Nanobody variants against a DUF1330 protein

The surface our nanobody covers is part helix and part strand, with small hydrophobic side chains lying among charged ones. It belongs to a DUF1330 domain-containing protein from Actinomycetes. Every structure and outcome here is computed from a structural model, so the effects are plausible but have not been measured.

The target sequence is: MAITLCVLLWAAEGEGETLGAYESDVLTLVPAHGGRVLQRVTNVAHTDDAAHGGVQPTEVQIIEMPDEDALAAYIADPARAGRLDVRERAVARTEILRVRPVD

The starting nanobody is: DVQLVESGGGLVQPGGSLRLSCAASGFTGDYDLEGWFRQAPGKEREFIGAIHPSRGKIFYAISEKGRFTISRDNSKNTLYLQMNSLRPEDTAVYYCAKLVWTIGSPDAEKIYWGQGTLVTVSS

Co-folded model of the target and the binder:
């Protein structure tokens, strides 16, 4: 059964550009695992002060994976795992919702 | 809260072997990944490899040349790194790390690091 996620990302202070570049790299792995990036948007009014769980996220993504095994493989992808230091520096907070389309 | 404690580092001669351990404790989320990194003096932290604990899949960095083996004892929640044919270039602080995804949490992706264990390869 397909899994749809809404990913909300808050950049660390001063790291908005780093977050964007990091996500551009790792999101190329979504189709490699049979998924799709349905939408990726940046907040035009975002704040870099995400250290206190700022009110608004920096970036929002809608990602679809074909099943639980594909999602687990994406999470564990060596290319993604090898960038954990970069992610920790750039992303202050992540929220992830399991969602479905509204017809 | 996840806690990671590395052990097993020390001084070893070139060509020698060493096994590092990482004892994990605490909460786990919906998806997790455990792995090994190292940081040589003056260099950035380098990914070695990782394991998905519940699925048993092991992944190595593209640069890894087969001298290192990752394993896990799930009954002890302990991650291992077996290092063989050690060279002076392998001298570094070795870290274990755990990535946790918890869907629905206000902080859904967390990365935890151990304190590190020093491995010195020298005559």
């Amino acid at each position: 059964m397909a899994i749809t996620l809404c990913v909300l990302l808050w950049a660390a202070e001063g790291e908005g550009e780093t977050l964007g570049a990091y996500e551009s790299d790792v999101l190329t792995l979504v189709p490699a695992h049979g998924g799709r990036v349905l939408q990726r948007v940046t907040n035009v009014a975002h704040t870099d002060d995400a250290a206190h769980g700022g009110v608004q996220p920096t970036e929002v993504q809608i990602i679809e994976m074909p099943d639980e095994d594909a999602l687990a493989a994406y999470i564990a992808d060596p290319a993604r795992a090898g960038r954990l230091d970069v992610r920790e520096r750039a992303v202050a907070r992540t929220e992830i919702l399991r969602v479905r389309p509204v017809d | 809260d996840v806690q990671l404690v590395e052990s097993g580092g020390g001084l070893v001669q070139p060509g020698g072997s060493l096994r590092l351990s990482c004892a994990a404790s605490g909460f786990t989320g919906d998806y997790d990944l455990e792995g090994w990194f190292r940081q040589a003096p003056g260099k950035e932290r380098e990914f070695i490899g990782a394991i998905h604990p519940s699925r048993g899949k092991i992944f190595y960095a593209i640069s890894e040349k087969g001298r290192f083996t990752i394993s896990r004892d799930n009954s002890k929640n302990t991650l291992y790194l077996q290092m063989n044919s050690l060279r002076p270039e392998d001298t570094a602080v070795y870290y274990c790390a755990k990535l946790v995804w918890t869907i629905g949490s206000p902080d859904a992706e967390k990365i935890y690091w151990g304190q590190g264990t020093l491995v010195t390869v020298s005559s």

Numbering runs sequentially along each chain. We compare each mutant with the reference, meaning the best design so far, which at first is the starting nanobody.

We begin in the binder's CDR3 loop with A108M, and predicted affinity is far lower. Ala108 makes a backbone hydrogen bond with target Thr94 and rests against target Glu95 and Ile96. With methionine, the model cannot place the binder reliably, so crowding against this strand is only a guess.

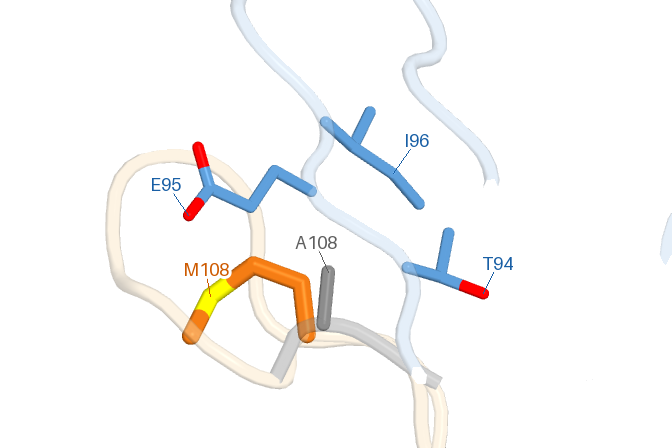
A108M is shown near target Thr94, Glu95 and Ile96, with the old side chain gray, the new one orange and target residues blue. These views use one predicted model apiece and draw its polar contacts as dashes; the text counts only contacts that most of the models share.

I103V, in the same loop, comes out behind in the prediction. Isoleucine and valine both touch target Ile96, so the contacts alone do not explain the loss.

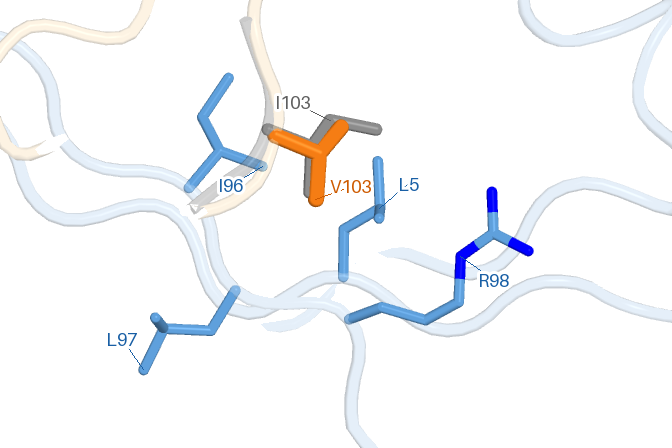
I103V is shown with target Leu5, Ile96, Leu97 and Arg98.

I103W gives a poorer predicted binder. Tryptophan keeps the contact with target Ile96 and also reaches Leu5, Leu71, Leu97 and Arg98. Touching more of the target is evidently not enough. With a smaller and a larger residue both behind, isoleucine may simply fit this space better.

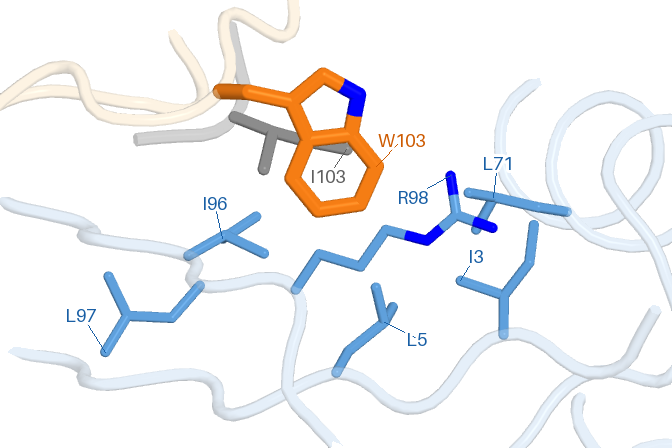
I103W appears among target Leu5, Leu71, Ile96, Leu97 and Arg98.

In CDR2, R55Y leaves predicted affinity about the same. Arginine's salt bridge to target Asp69 becomes a hydrogen bond, and the tyrosine lies against target Ala72. Elsewhere, binder Trp101 loses touch with target Leu5 and Leu71. Gains and losses may cancel, and the reference keeps arginine.

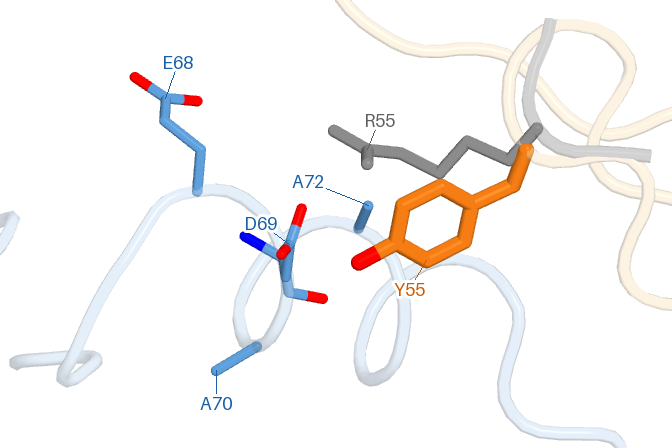
R55Y is drawn beside target Glu68, Asp69 and Ala72.

Back in CDR3, A108V is predicted to diminish binding. Valine preserves alanine's backbone bond and packing and adds packing against target Thr94, but binder Trp101 parts from target Leu5 and Leu71. The branched side chain may shift the loop at the tryptophan's expense.

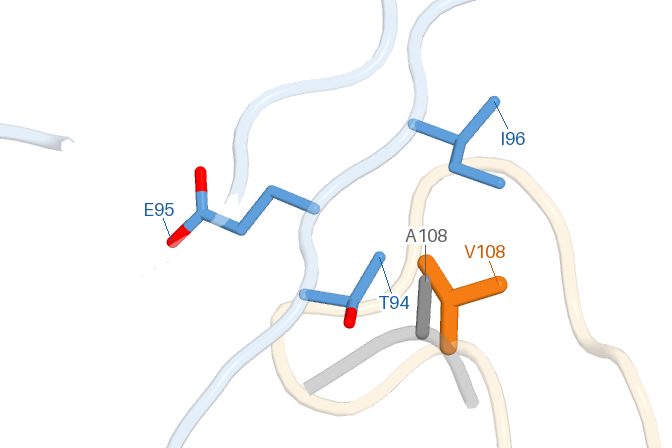
A108V is shown alongside target Thr94, Glu95 and Ile96.

S105Q comes out level in the prediction and is not carried forward. Serine and glutamine both only graze the target strand around Thr94 and Glu95. Binder Pro106 loses its backbone hydrogen bond to target Arg93 while binder Asp107 gains one with target Thr94, which looks like an even trade.

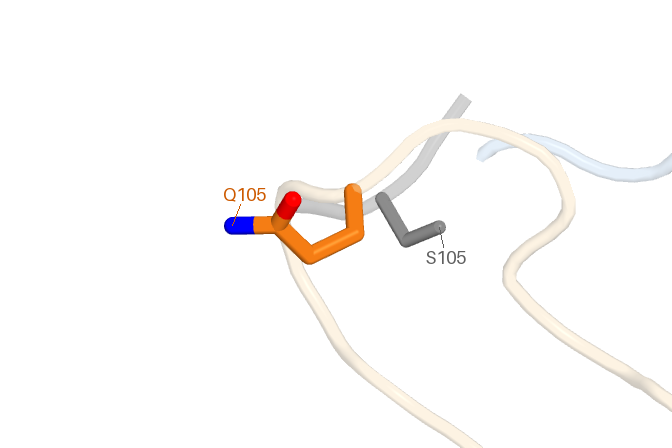
S105Q is shown with no target residue near enough to draw.

F59I, in CDR2, is predicted to boost binding. Like phenylalanine, isoleucine sits against target Ala76 and Pro78. A compact aliphatic group may suit these small helical residues, though the unchanged partners offer no clear explanation. This mutant becomes the reference.

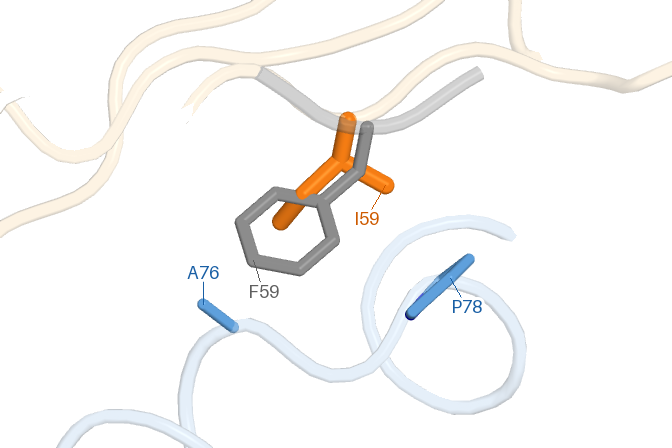
F59I appears next to target Ala76 and Pro78.

With E109Y, in CDR3, predicted affinity is lower. Glutamate forms salt bridges with target Arg80 and Arg87. Tyrosine still lies against target Arg87 and Thr94 but has no charge to offer. New contacts elsewhere, from binder Ile103 to target Arg98 and binder Trp113 to target Glu88, apparently fail to compensate.

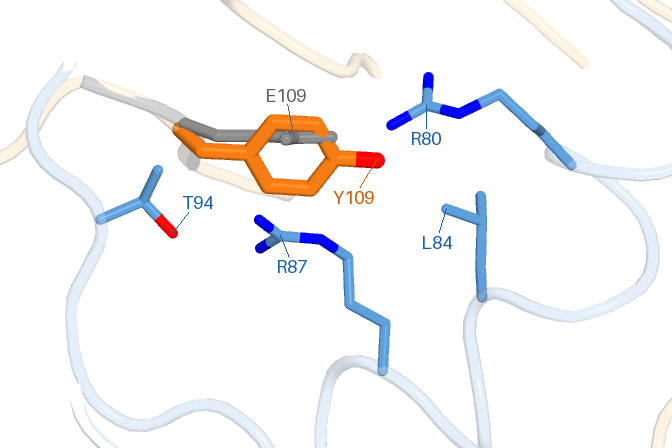
E109Y is drawn with target Arg80, Leu84, Arg87 and Thr94.

The A108K mutant falls behind in the prediction. Lysine hardly meets the strand that alanine rested on. The backbone bond to target Thr94 disappears, as does the one from binder Pro106 to target Arg93. Taken with methionine and valine, this suggests that the loop sits best with a small residue here.

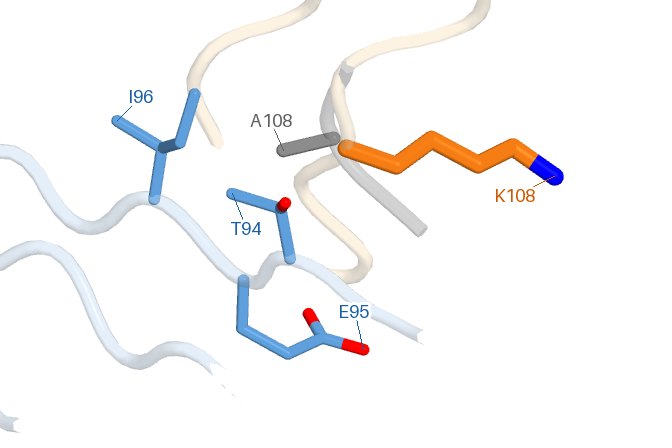
A108K is shown near target Thr94, Glu95 and Ile96.

R55Y, now on the reference carrying Ile59, makes a poorer predicted binder. Tyrosine keeps arginine's contact with target Ala72, but this time no hydrogen bond replaces the salt bridge to target Asp69. Some polar link to that aspartate may be what separates the two results.

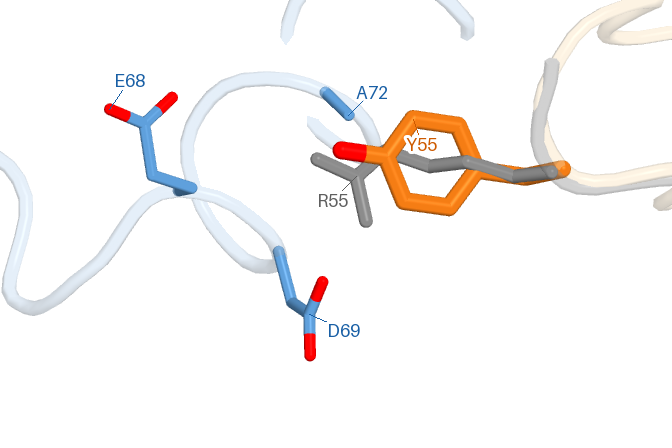
R55Y appears with target Glu68, Asp69 and Ala72.

Nearby in CDR2, H52L comes out ahead in the prediction. Both residues touch target Ala72, whose methyl group may prefer nonpolar leucine. Other contacts move too. Binder Glu109 gains a backbone hydrogen bond to target Arg87, binder Ala108 settles against target Thr94, binder Ile103 trades target Ile96 for Leu5, and binder Arg55 leaves target Ala72. The benefit may therefore be partly indirect. Leu52 joins Ile59 in the reference.

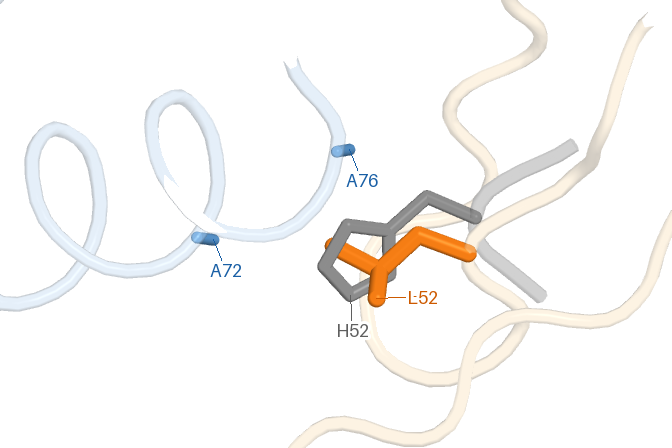
H52L is drawn beside target Ala72 and Ala76.

I111V, in CDR3, makes little difference to predicted affinity, so isoleucine stays. The shorter valine gives up target Glu88 but still reaches target Leu84, suggesting that the hydrophobic contact is the more useful one.

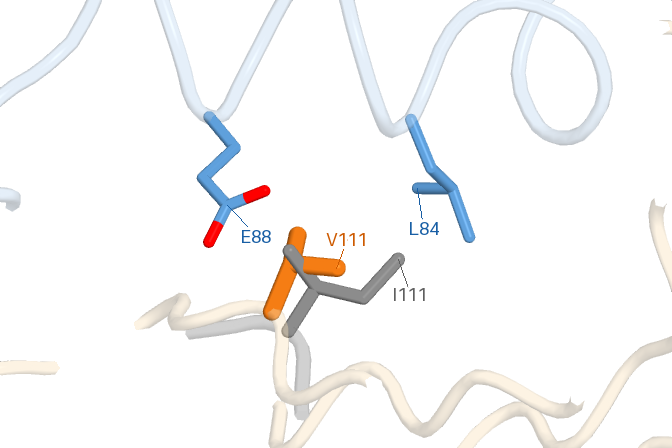
I111V is shown with target Leu84 and Glu88.

E109Q is predicted to diminish binding. Glutamine retains the packing against target Arg87 and Thr94 and forms a hydrogen bond to target Arg80, but the salt bridges and the backbone bond to Arg87 are gone. Because its shape is so close to glutamate's, this points to charge more cleanly than tyrosine does.

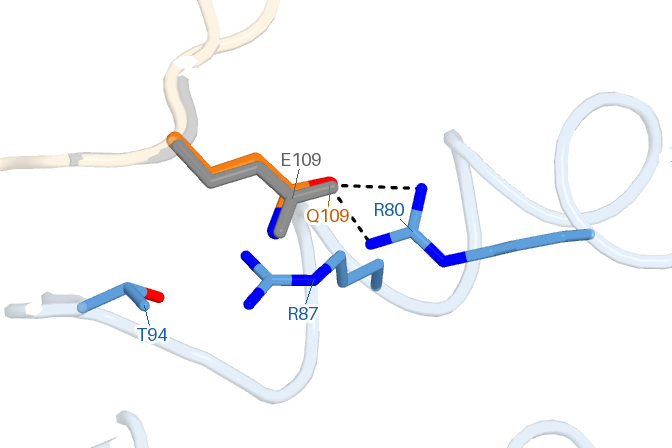
E109Q appears among target Arg80, Arg87 and Thr94.

For Y31I, in CDR1, predicted affinity is higher. Isoleucine covers the same target residues as tyrosine, Leu71, Ala72 and Ile75, and may match this aliphatic patch better than a ring with a hydroxyl. Meanwhile binder Arg55 regains target Ala72, and binder Leu99 loses target Leu84. The edit is added to the reference.

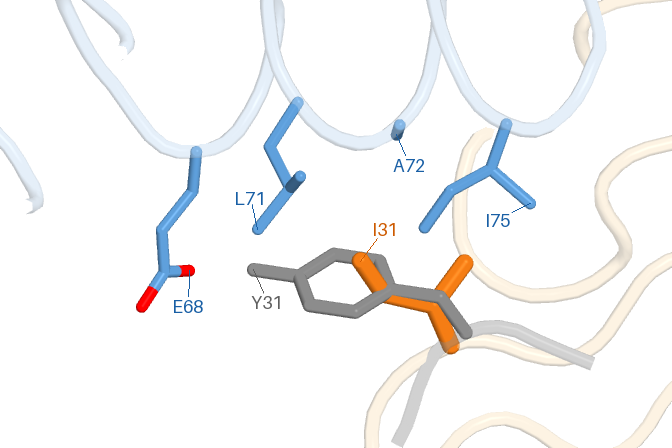
Y31I is drawn with target Glu68, Leu71, Ala72 and Ile75.

I111K yields a far poorer predicted binder. Lysine keeps isoleucine's contact with target Leu84 and reaches target Glu88, but forms no salt bridge. Binder Glu109 also loses its backbone bond to target Arg87 and its contact with target Thr94. Since valine is tolerated, the likely trouble is a charge placed against leucine, which unsettles the neighboring part of the loop.

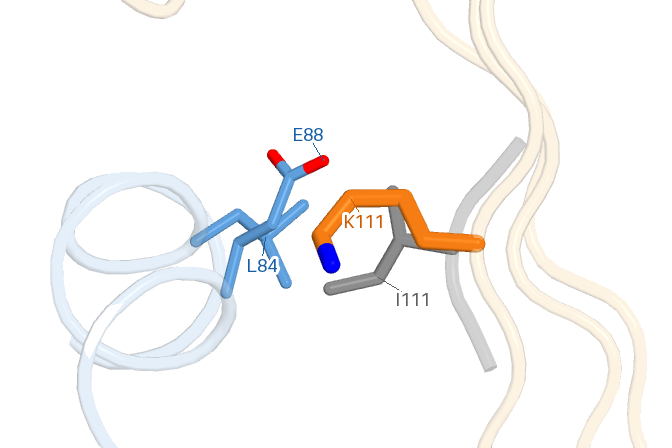
I111K is shown beside target Leu84 and Glu88.

I59F restores the starting residue, and predicted affinity is about unchanged. Isoleucine now touches only target Pro78, while phenylalanine also reaches target Ala76. The reference keeps isoleucine, but its earlier advantage seems to depend on the surrounding sequence.

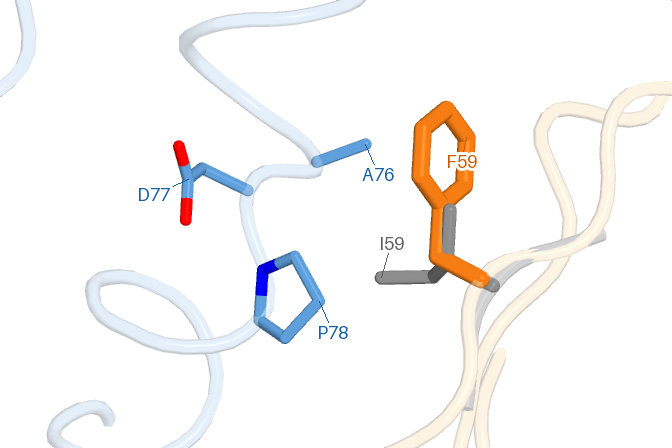
I59F appears near target Ala76, Asp77 and Pro78.

The best design overall is Y31I/H52L/F59I. Its predicted affinity is far higher than that of the start, and its interface is modelled with confidence.

Its sequence is: DVQLVESGGGLVQPGGSLRLSCAASGFTGDIDLEGWFRQAPGKEREFIGAILPSRGKIIYAISEKGRFTISRDNSKNTLYLQMNSLRPEDTAVYYCAKLVWTIGSPDAEKIYWGQGTLVTVSS

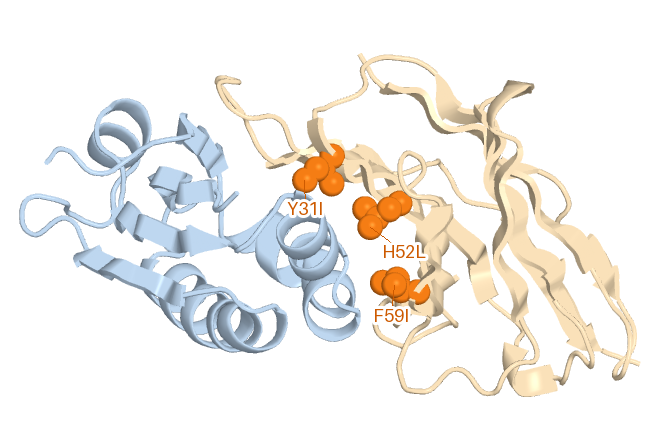
The final complex is shown with the target pale blue, the binder pale orange and the side chains changed by Y31I/H52L/F59I as orange spheres.

So what does this target want from a binder? On its helical patch from Leu71 to Pro78, the predictions favor aliphatic side chains: isoleucine at binder position 31, leucine at 52 and isoleucine at 59, where phenylalanine does about as well once the other two are present. Along its strand from Arg93 to Ile96, they favor backbone hydrogen bonds from CDR3, with a small alanine at binder position 108, isoleucine at 103, and binder Trp101 spanning strand and helix, although that tryptophan is never varied.

The predictions also favor matched charges, with binder Glu109 facing target Arg80 and Arg87 and, less firmly, binder Arg55 facing target Glu68 and Asp69. Binder position 111 is best kept hydrophobic against target Leu84. What they advise against is extra bulk at 108, a smaller or much larger residue at 103, loss of the negative charge at 109, and lysine at 111.